# A nanobody against a DUF3168 domain protein

The target was a DUF3168 domain-containing protein from Hyphomicrobiales.

Target sequence: MASPDLELQGAIVAHLKNYAPLTALVGQKIYDRPPATAQEPYVDIGEAQCLRADAECVDGQEVYLTLHAWSTYAGGFMEVKQVADAVVQALHQYPLVLPTNRLVSINHRNTMTFRDPDGITSHAAIRFIAFTERL

Starting nanobody, numbered sequentially along the chain: QVQLQESGGGLVQPGGSLRLSCAASGSGFIIFIMGWYRQVPGKERELVATIFREGIIHFADSARGRFTISRGNAKNTVYLQMNNLKPEDTAVYYCWSDGFSYDEDETWGQGTQVTVSS

Here is the predicted structure of the unmutated complex.
Amino acid sequence: MASPDLELQGAIVAHLKNYAPLTALVGQKIYDRPPATAQEPYVDIGEAQCLRADAECVDGQEVYLTLHAWSTYAGGFMEVKQVADAVVQALHQYPLVLPTNRLVSINHRNTMTFRDPDGITSHAAIRFIAFTERL
Amino acid sequence: QVQLQESGGGLVQPGGSLRLSCAASGSGFIIFIMGWYRQVPGKERELVATIFREGIIHFADSARGRFTISRGNAKNTVYLQMNNLKPEDTAVYYCWSDGFSYDEDETWGQGTQVTVSS
């Protein structure tokens, strides 16, 4: 089963773990399912949704995915925004290599930030749209 | 296109409760975030609560501890349970959703009035 969203998630985790601007901030704390003991800052990959996108006998899909950055930095949104910016730099239009599908494009859609009023937890939802095709 | 329809507003006494509901309709859409904003006349809309498809929840400080939010992903519905209501909670409450296309990231409902007074 060569699901494009599963292949993308794996390729994204591997790429992010080797992207120095991000690992300088979060180390290797880049998860597809964070452990209950995960310490901020970290990144995890949220749910992906696939829609079929066929063109001219090409078997393709649009993959909508969200990555999440988490921070407990008390000085405002700075750390979570730095993590989110590093994720965007690592992935926007980056030519990830997938096991059985081809990544046609991956584009950053937007980033939203949220802050607990007590200033403890900050969250960035970093959204991407990818287009894949079956080889 | 997505359309949002709120219900459940009304007049309630201080200390009372209301449950707001919102249903999204339309075709060809995926909704990642749903939530509620509110607006007092003369002020900007302010966040009350949001909930992600994955279940991540954020509250404004004013709602924390008194309000709960939930969603049904299969029907694209969101609910705001408001307890221990105060006169300060009087506002128009708007259902809000974000995001499934390049062309339009967010959609707003028409609003439902909540009035807390004796």
């Amino acid at each position: 089963m060569a699901s494009p969203d599963l292949e993308l998630q794996g390729a994204i985790v591997a790429h992010l773990k080797n992207y120095a601007p991000l690992t300088a901030l979060v180390g290797q704390k880049i998860y597809d399912r964070p452990p209950a003991t995960a310490q901020e800052p970290y990144v995890d990959i949220g749910e992906a949704q696939c829609l079929r996108a066929d063109a001219e006998c090409v078997d393709g899909q649009e993959v909508y995915l969200t990555l999440h950055a988490w921070s407990t930095y008390a000085g405002g949104f700075m750390e979570v925004k730095q993590v989110a910016d590093a994720v965007v730099q690592a992935l926007h239009q980056y030519p990830l290599v997938l096991p059985t599908n081809r990544l046609v494009s991956i584009n950053h859609r937007n980033t939203m930030t949220f802050r607990d009023p007590d200033g403890i937890t900050s969250h960035a939802a970093i959204r991407f749209i990818a287009f894949t095709e079956r080889l | 296109q997505v359309q949002l329809q709120e219900s459940g507003g009304g007049l309630v006494q201080p200390g009372g409760s209301l449950r707001l509901s919102c249903a999204a309709s339309g075709s060809g859409f995926i909704i990642f975030i749903m939530g509620w904003y509110r607006q007092v006349p003369g002020k900007e809309r302010e966040l009350v609560a949001t909930i992600f498809r994955e279940g991540i929840i954020h509250f404004a400080d004013s709602a924390r501890g008194r309000f709960t939010i939930s969603r049904g992903n299969a029907k694209n519905t969101v609910y705001l349970q408001m307890n221990n209501l105060k006169p300060e909670d009087t506002a128009v409450y708007y259902c809000w959703s974000d995001g499934f296309s390049y062309d339009e990231d967010e959609t707003w409902g028409q609003g439902t009035q909540v009035t807390v007074s004796s």

Every structure and binding effect described here was predicted by computer, and none was measured in a laboratory.

## The three binding loops

Step 1, I33Y+I56L+F100Y, came out far behind the starting design in the prediction. Let's look at what it replaced. In the nanobody's CDR1, Ile33 had rested on target Met112, and in CDR2, Ile56 had lain against target His68, Trp70 and His123. Phe100 in CDR3 had only grazed the target. The variant could not be placed reliably, so we had no new contacts to explain the loss.

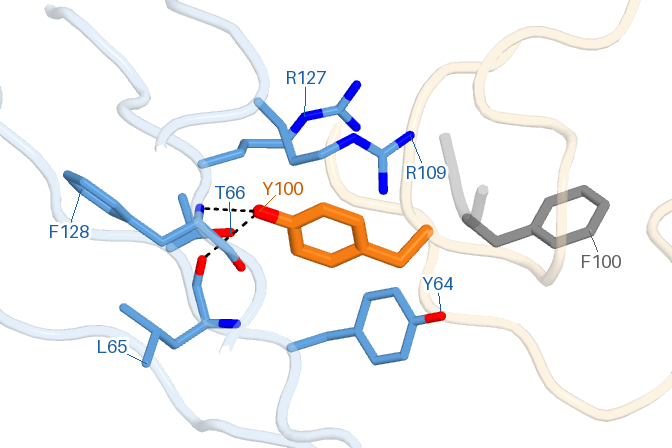
F100Y near target Tyr64, Arg109 and Arg127, with the old side chain gray, the new one orange and target residues blue. Dashes in these pictures mark polar contacts in a single prediction; the description keeps to bonds found in a majority of the models.

Step 2, F32I+F52Y, also underperformed badly in silico. The binder's Phe32 had covered target Gln49 and Tyr64, while its Phe52 sat among target His68, Phe114, His123 and Ala125. An added hydroxyl can be costly in such close surroundings, but with two mutations and no dependable structure, that remained a guess.

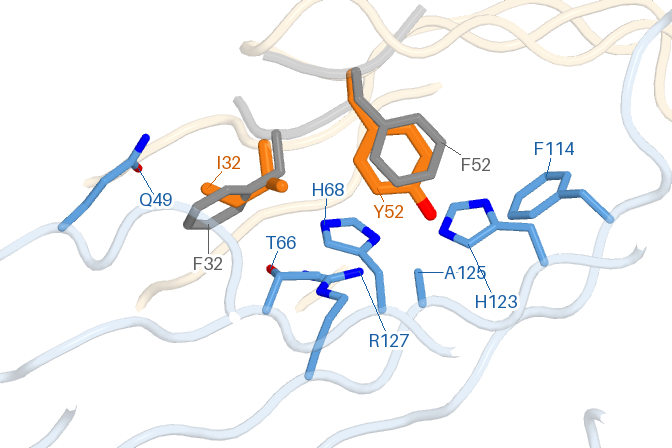
F52Y and F32I with target Gln49, His68, Phe114 and His123.

Step 3 combined H58G+D105S and fell far behind in the prediction. His58 in CDR2 had leaned on target Phe114 and His123 and hydrogen-bonded to the latter, whereas Asp105 in CDR3 hardly reached the target. The variant's position was uncertain, but glycine has no side chain to do either of the histidine's jobs, making it the likelier cause.

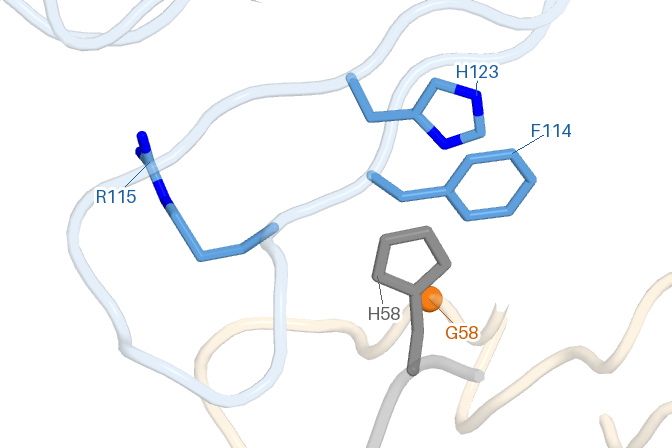
H58G beside target Phe114 and His123.

With step 4, F32R+I33W+E54V, the modelled result was again much worse. Both CDR1 side chains grew, and CDR2 lost Glu54, which had hydrogen-bonded to target His68 and the backbone of target Glu47. Valine's side chain cannot make those bonds. No trustworthy arrangement emerged, so crowding and lost polar contacts were both possible explanations.

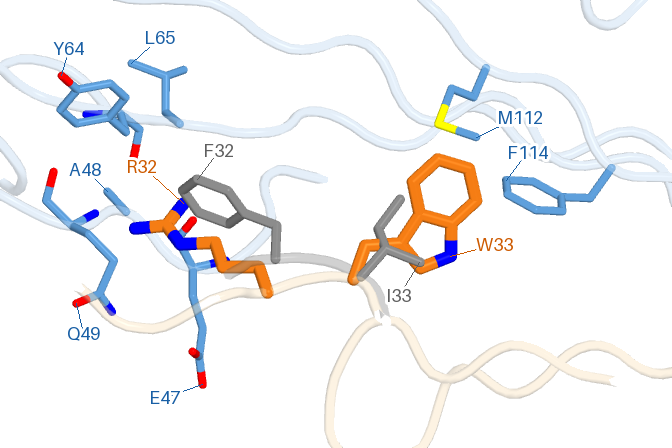
F32R and I33W laid onto the earlier design's pose, near target Gln49, Tyr64 and Met112.

Step 5, F32N+R53M+D105S, outperformed the starting design in silico and became the current lead. The binder's Asn32 traded the old ring's packing for hydrogen bonds to target Thr66 and Arg127, polar partners well suited to a small amide. In CDR2, Met53 settled against target Gln49, which the arginine had only brushed. Ser105 made no lasting contact.

Elsewhere in the binder, Ile33 reached target Phe114, Phe100 gained a backbone hydrogen bond to target Arg109, and Trp96 left target Met112. The new contacts at 32 and 53 plausibly helped, though we could not divide the credit.

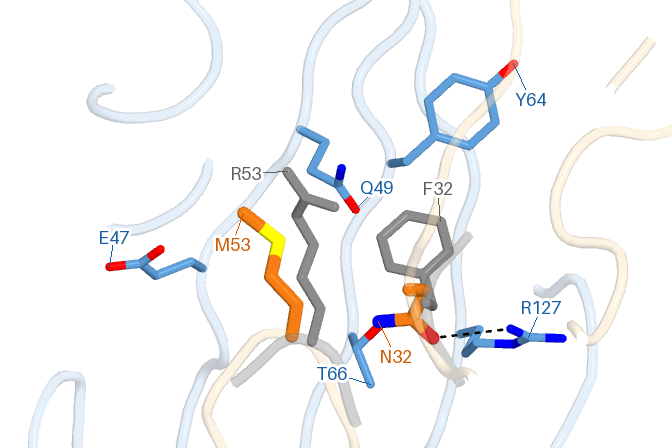
F32N and R53M with target Gln49, Thr66 and Arg127.

Step 6, N32F+F52V+I56N, trailed the current lead by a wide predicted margin. It removed the binder's new amide, shrank Phe52 and put a polar group where Ile56 had met the rings of target His68, Trp70 and His123. The model found no convincing fit, perhaps because so much nonpolar surface had left CDR2.

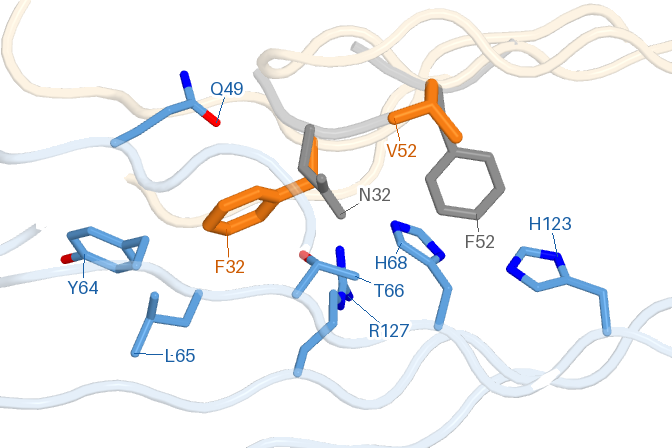
F52V and N32F laid onto the earlier design's pose, near target Thr66, His68 and Arg127.

## CDR3 and the strands around target Arg127

In step 7, N32F+D98S+G99H underperformed heavily in silico. The binder's Phe32 lay against target Thr66, Ala125 and Arg127 without the asparagine's hydrogen bonds. Ser98 reduced the aspartate's salt bridge with target Arg127 to a hydrogen bond, while His99 kept the glycine's backbone bond. Binder Phe100 and Tyr102 also lost contact with target Arg109 and Ile129, respectively. Weaker polar pairing and a loosened CDR3 may both have contributed.

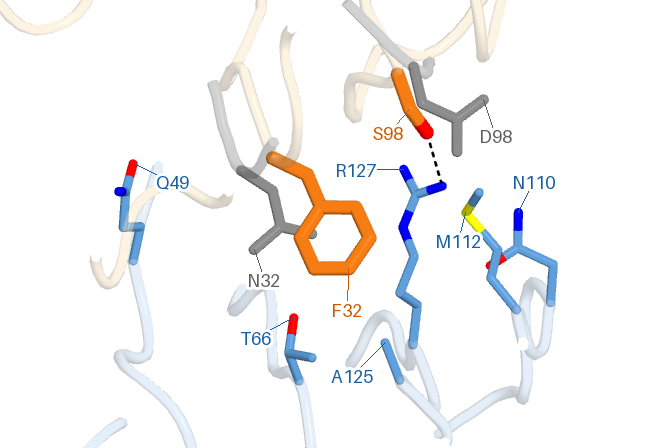
N32F and D98S near target Thr66, Ala125 and Arg127.

Step 8, G99P+S101R, came out ahead in the prediction and took over as the current lead. The binder's Arg101 kept the serine's contact with target Tyr64 and reached far enough to form a salt bridge with target Glu62. Backbone hydrogen bonds from binder positions 99 and 101 disappeared, but its Phe100 gained contact with target Phe128. Pro99 scarcely met the target, although proline can stiffen a loop. Either mutation could have supplied the gain.

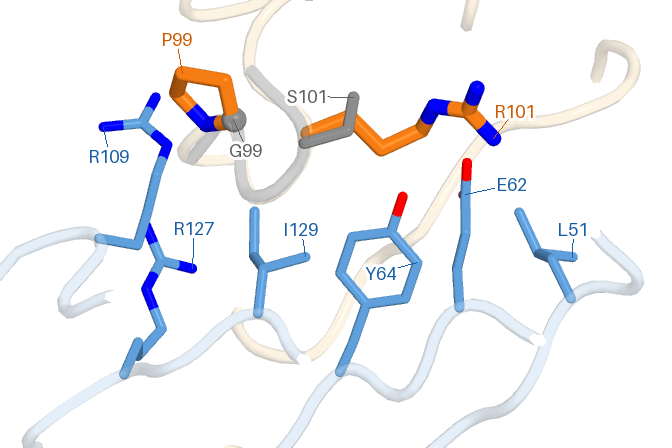
S101R and G99P with target Glu62, Tyr64 and Arg127.

Step 9 introduced F100E+R101F, which underperformed the current lead in silico. The binder's Phe100 had by now nestled among target Tyr64, Leu65, Arg109, Arg127, Phe128 and Ile129. Glutamate held no stable contact there, despite the nearby arginines. Phe101 gave up the salt bridge but took on target Tyr64, Arg127 and Ile129, plus a backbone bond to Arg109, and CDR1's contacts shifted too. The neighbouring ring seemed to stand in only partly for the lost one.

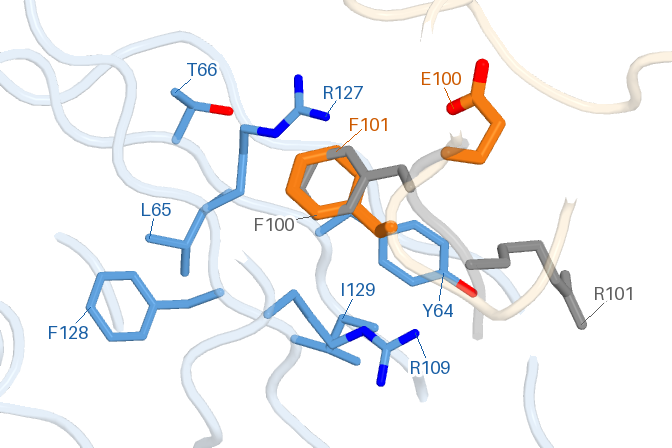
R101F and F100E near target Tyr64, Arg109, Arg127 and Ile129.

For step 10, N32F+R101S+Y102R, the prediction was far poorer. The binder's Arg102 took over the salt bridge to target Glu62, at the cost of the tyrosine's packing on target Arg109 and Ile129. Ser101 bonded to target Arg109 through its backbone, and Phe32 again replaced hydrogen bonds with packing. Keeping a charge pair with Glu62 was apparently not enough to offset the losses.

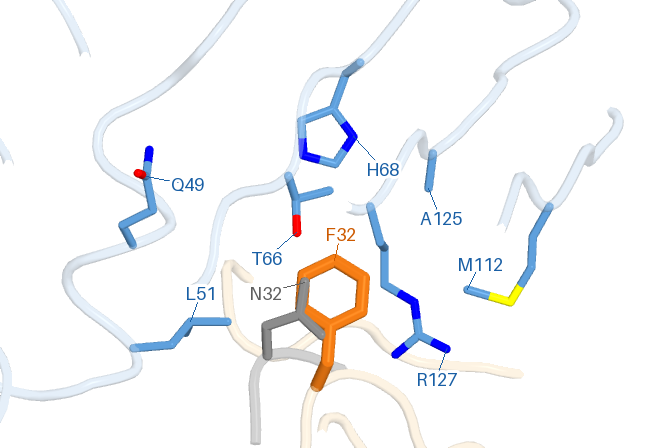
N32F among target Thr66, Ala125 and Arg127.

## CDR1 and CDR2, from target Gln49 to Trp70

Step 11, I31V+I33L+I56Y, finished about level in the prediction, so the current lead stayed. The binder's Tyr56 preserved contact with target His68, Trp70 and His123 and added a hydrogen bond to target Asp44, suggesting room for a ring. Meanwhile, Leu33 kept target Met112 but lost Phe114, Val31 lost a marginal contact, and Ile30 left target Leu51 and Tyr64. Gains and losses may have cancelled.

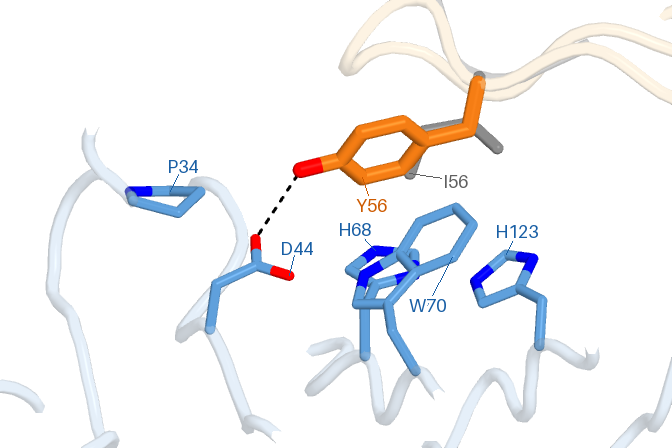
I56Y with target Asp44, His68, Trp70 and His123.

Step 12, N32F+M53R, landed far behind in silico. This restored two starting residues in the binder. Arg53 formed a salt bridge with target Glu47 but left Gln49, where Phe32 now rested without hydrogen bonds to target Thr66 and Arg127. Notice that a new salt bridge did not rescue the design. The result supported Asn32 and Met53 as a pair, without separating them.

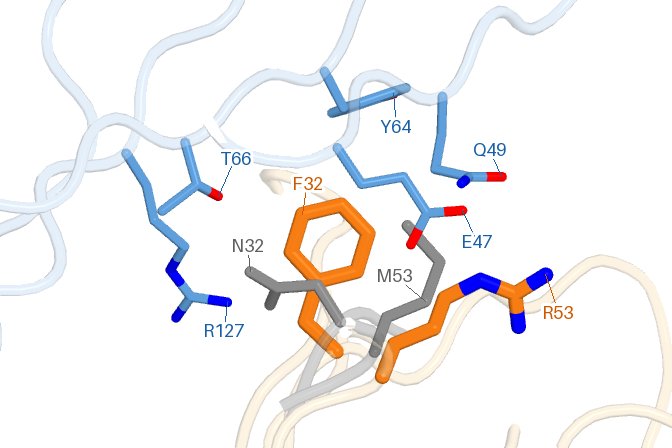
N32F and M53R near target Glu47, Gln49, Thr66 and Arg127.

## The aromatic contacts and their neighbours

Step 13, F52Y+F100V, was much worse than the current lead in the prediction. It altered the binder's two most widely engaged rings, adding a hydroxyl at 52 and leaving a short, branched side chain at 100. Valine probably could not span the patch from target Tyr64 to Ile129, but the complex was too uncertain to show this.

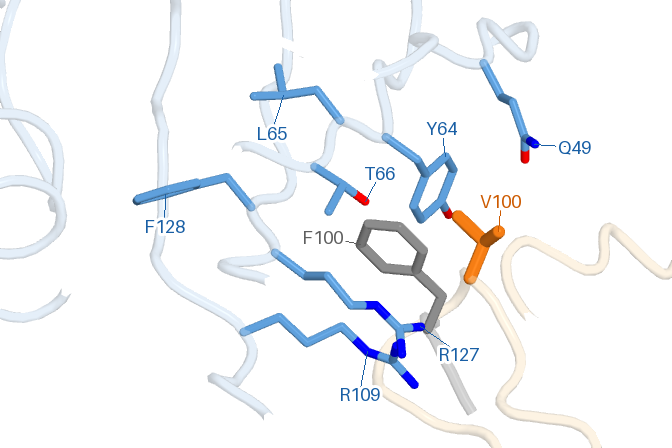
F100V near target Tyr64, Arg109, Arg127 and Phe128.

At step 14, N32L+D98N+Y102W underperformed by a large margin in silico. The binder's Leu32 touched target Arg127 but could not replace the amide's hydrogen bonds, and neutral Asn98 offered that arginine a hydrogen bond in place of a salt bridge. Trp102 kept the tyrosine's partners, while binder Ile30 lost its packing. As in step 7, weakening both polar links to target Arg127 accompanied a steep decline.

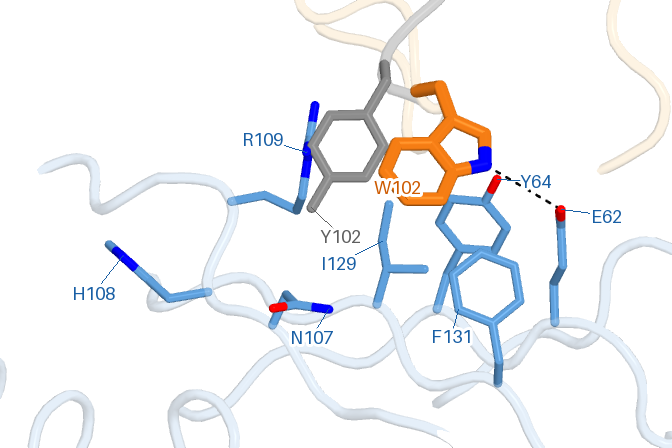
Y102W beside target Arg109 and Ile129.

Step 15, N32L+T50Y+F52Q, came out far behind in the prediction. Besides removing the binder's Asn32, it put a bulky ring at CDR2 position 50, which had only skimmed target Phe114, and swapped the Phe52 ring for a flexible amide. Glutamine seemed a poor match for target Met112, Phe114 and Ala125, though no reliable structure was available to check.

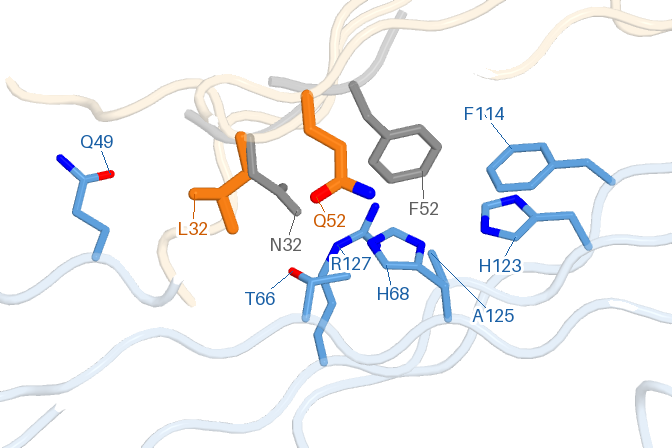
F52Q and N32L with target Thr66, His68, Phe114 and Arg127.

Step 16, D98E+P99G+R101Q, roughly matched the current lead in silico and was not carried forward. The binder lost its salt bridges to target Arg127 and Glu62: Glu98 lay against target Met112 instead, and Gln101 kept only target Tyr64. Gly99, however, made backbone hydrogen bonds to target Arg109 and Arg127, which may have compensated. Neither those salt bridges nor the proline appeared indispensable.

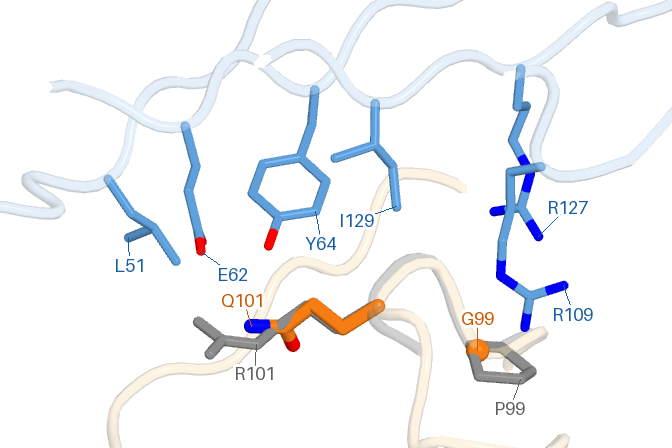
R101Q and P99G near target Glu62, Tyr64, Arg109 and Arg127.

Step 17 brought I56V+F100K+Y102P and a large predicted drop. The binder's Ile56 was shortened, and CDR3 lost both rings that had covered target Arg109 and Ile129. Lysine would also bring positive charge towards target Arg109 and Arg127. Any of these could have hurt, and the model left the complex unresolved.

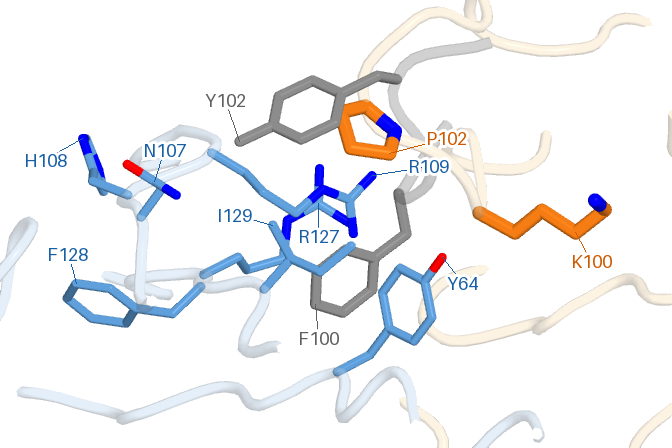
F100K and Y102P with target Arg109, Arg127 and Ile129.

Step 18, H58L+F100Y, underperformed severely in silico. The binder's His58 had hydrogen-bonded to target Asp116 and His123, which leucine's side chain cannot do. Tyr100 added a hydroxyl to a closely surrounded ring. With no credible placement, we could not tell which mattered more.

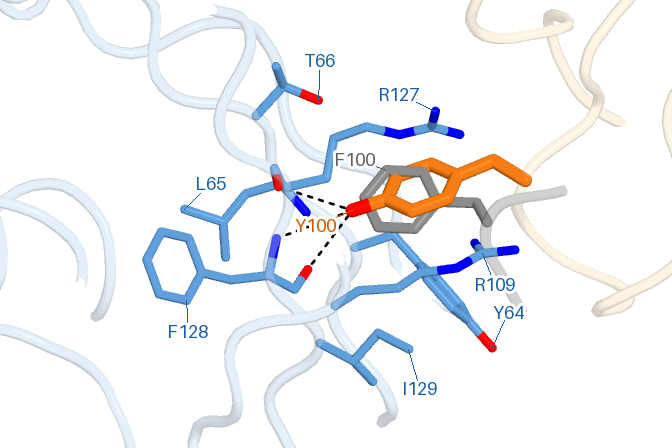
F100Y among target Tyr64, Leu65, Arg127 and Phe128.

## What this target wants from a binder

The best design overall came from step 8 and carried F32N+R53M+G99P+S101R+D105S. It far outperformed the starting nanobody in silico, and its interface was modelled with confidence.

Final sequence: QVQLQESGGGLVQPGGSLRLSCAASGSGFIINIMGWYRQVPGKERELVATIFMEGIIHFADSARGRFTISRGNAKNTVYLQMNNLKPEDTAVYYCWSDPFRYDESETWGQGTQVTVSS

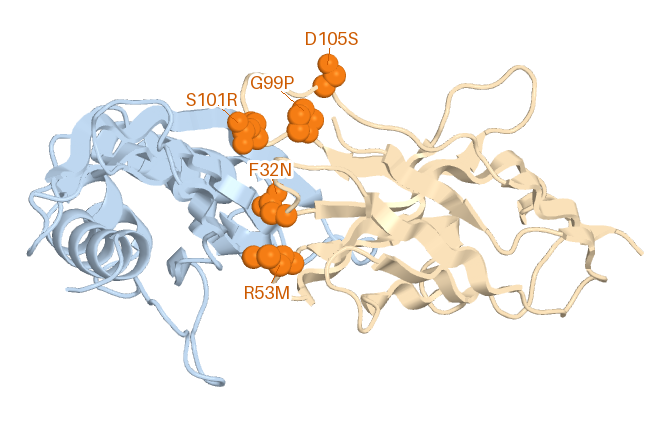
The whole final complex, with the target pale blue, the binder pale orange and side chains that differ from the start as orange spheres.

The predictions favored phenylalanine at binder positions 52 and 100, the first against target His68, Met112, Phe114, His123 and Ala125, the second on the patch around target Tyr64 and Arg127. Every variant replacing either came out behind, even with tyrosine, although other mutations always came along.

They also favored a small polar side chain, asparagine, at binder position 32 to pair with target Thr66 and Arg127, together with methionine at 53 against target Gln49. In CDR2, the leading designs kept His58 and Glu54 for hydrogen bonding, and isoleucine or tyrosine at 56 could cover target His68, Trp70 and His123. The binder's Ile30, Ile33 and Tyr102 supplied further packing. Its Asp98 and Arg101 complemented target Arg127 and Glu62, but looked replaceable when the CDR3 backbone supplied hydrogen bonds.

The predictions argued against hydrophobic residues at binder position 32, large rings at 33, removing the histidine at 58, and small or charged residues at 100. Above all, they disfavored giving up close packing and well-placed hydrogen bonds for the prospect of a salt bridge.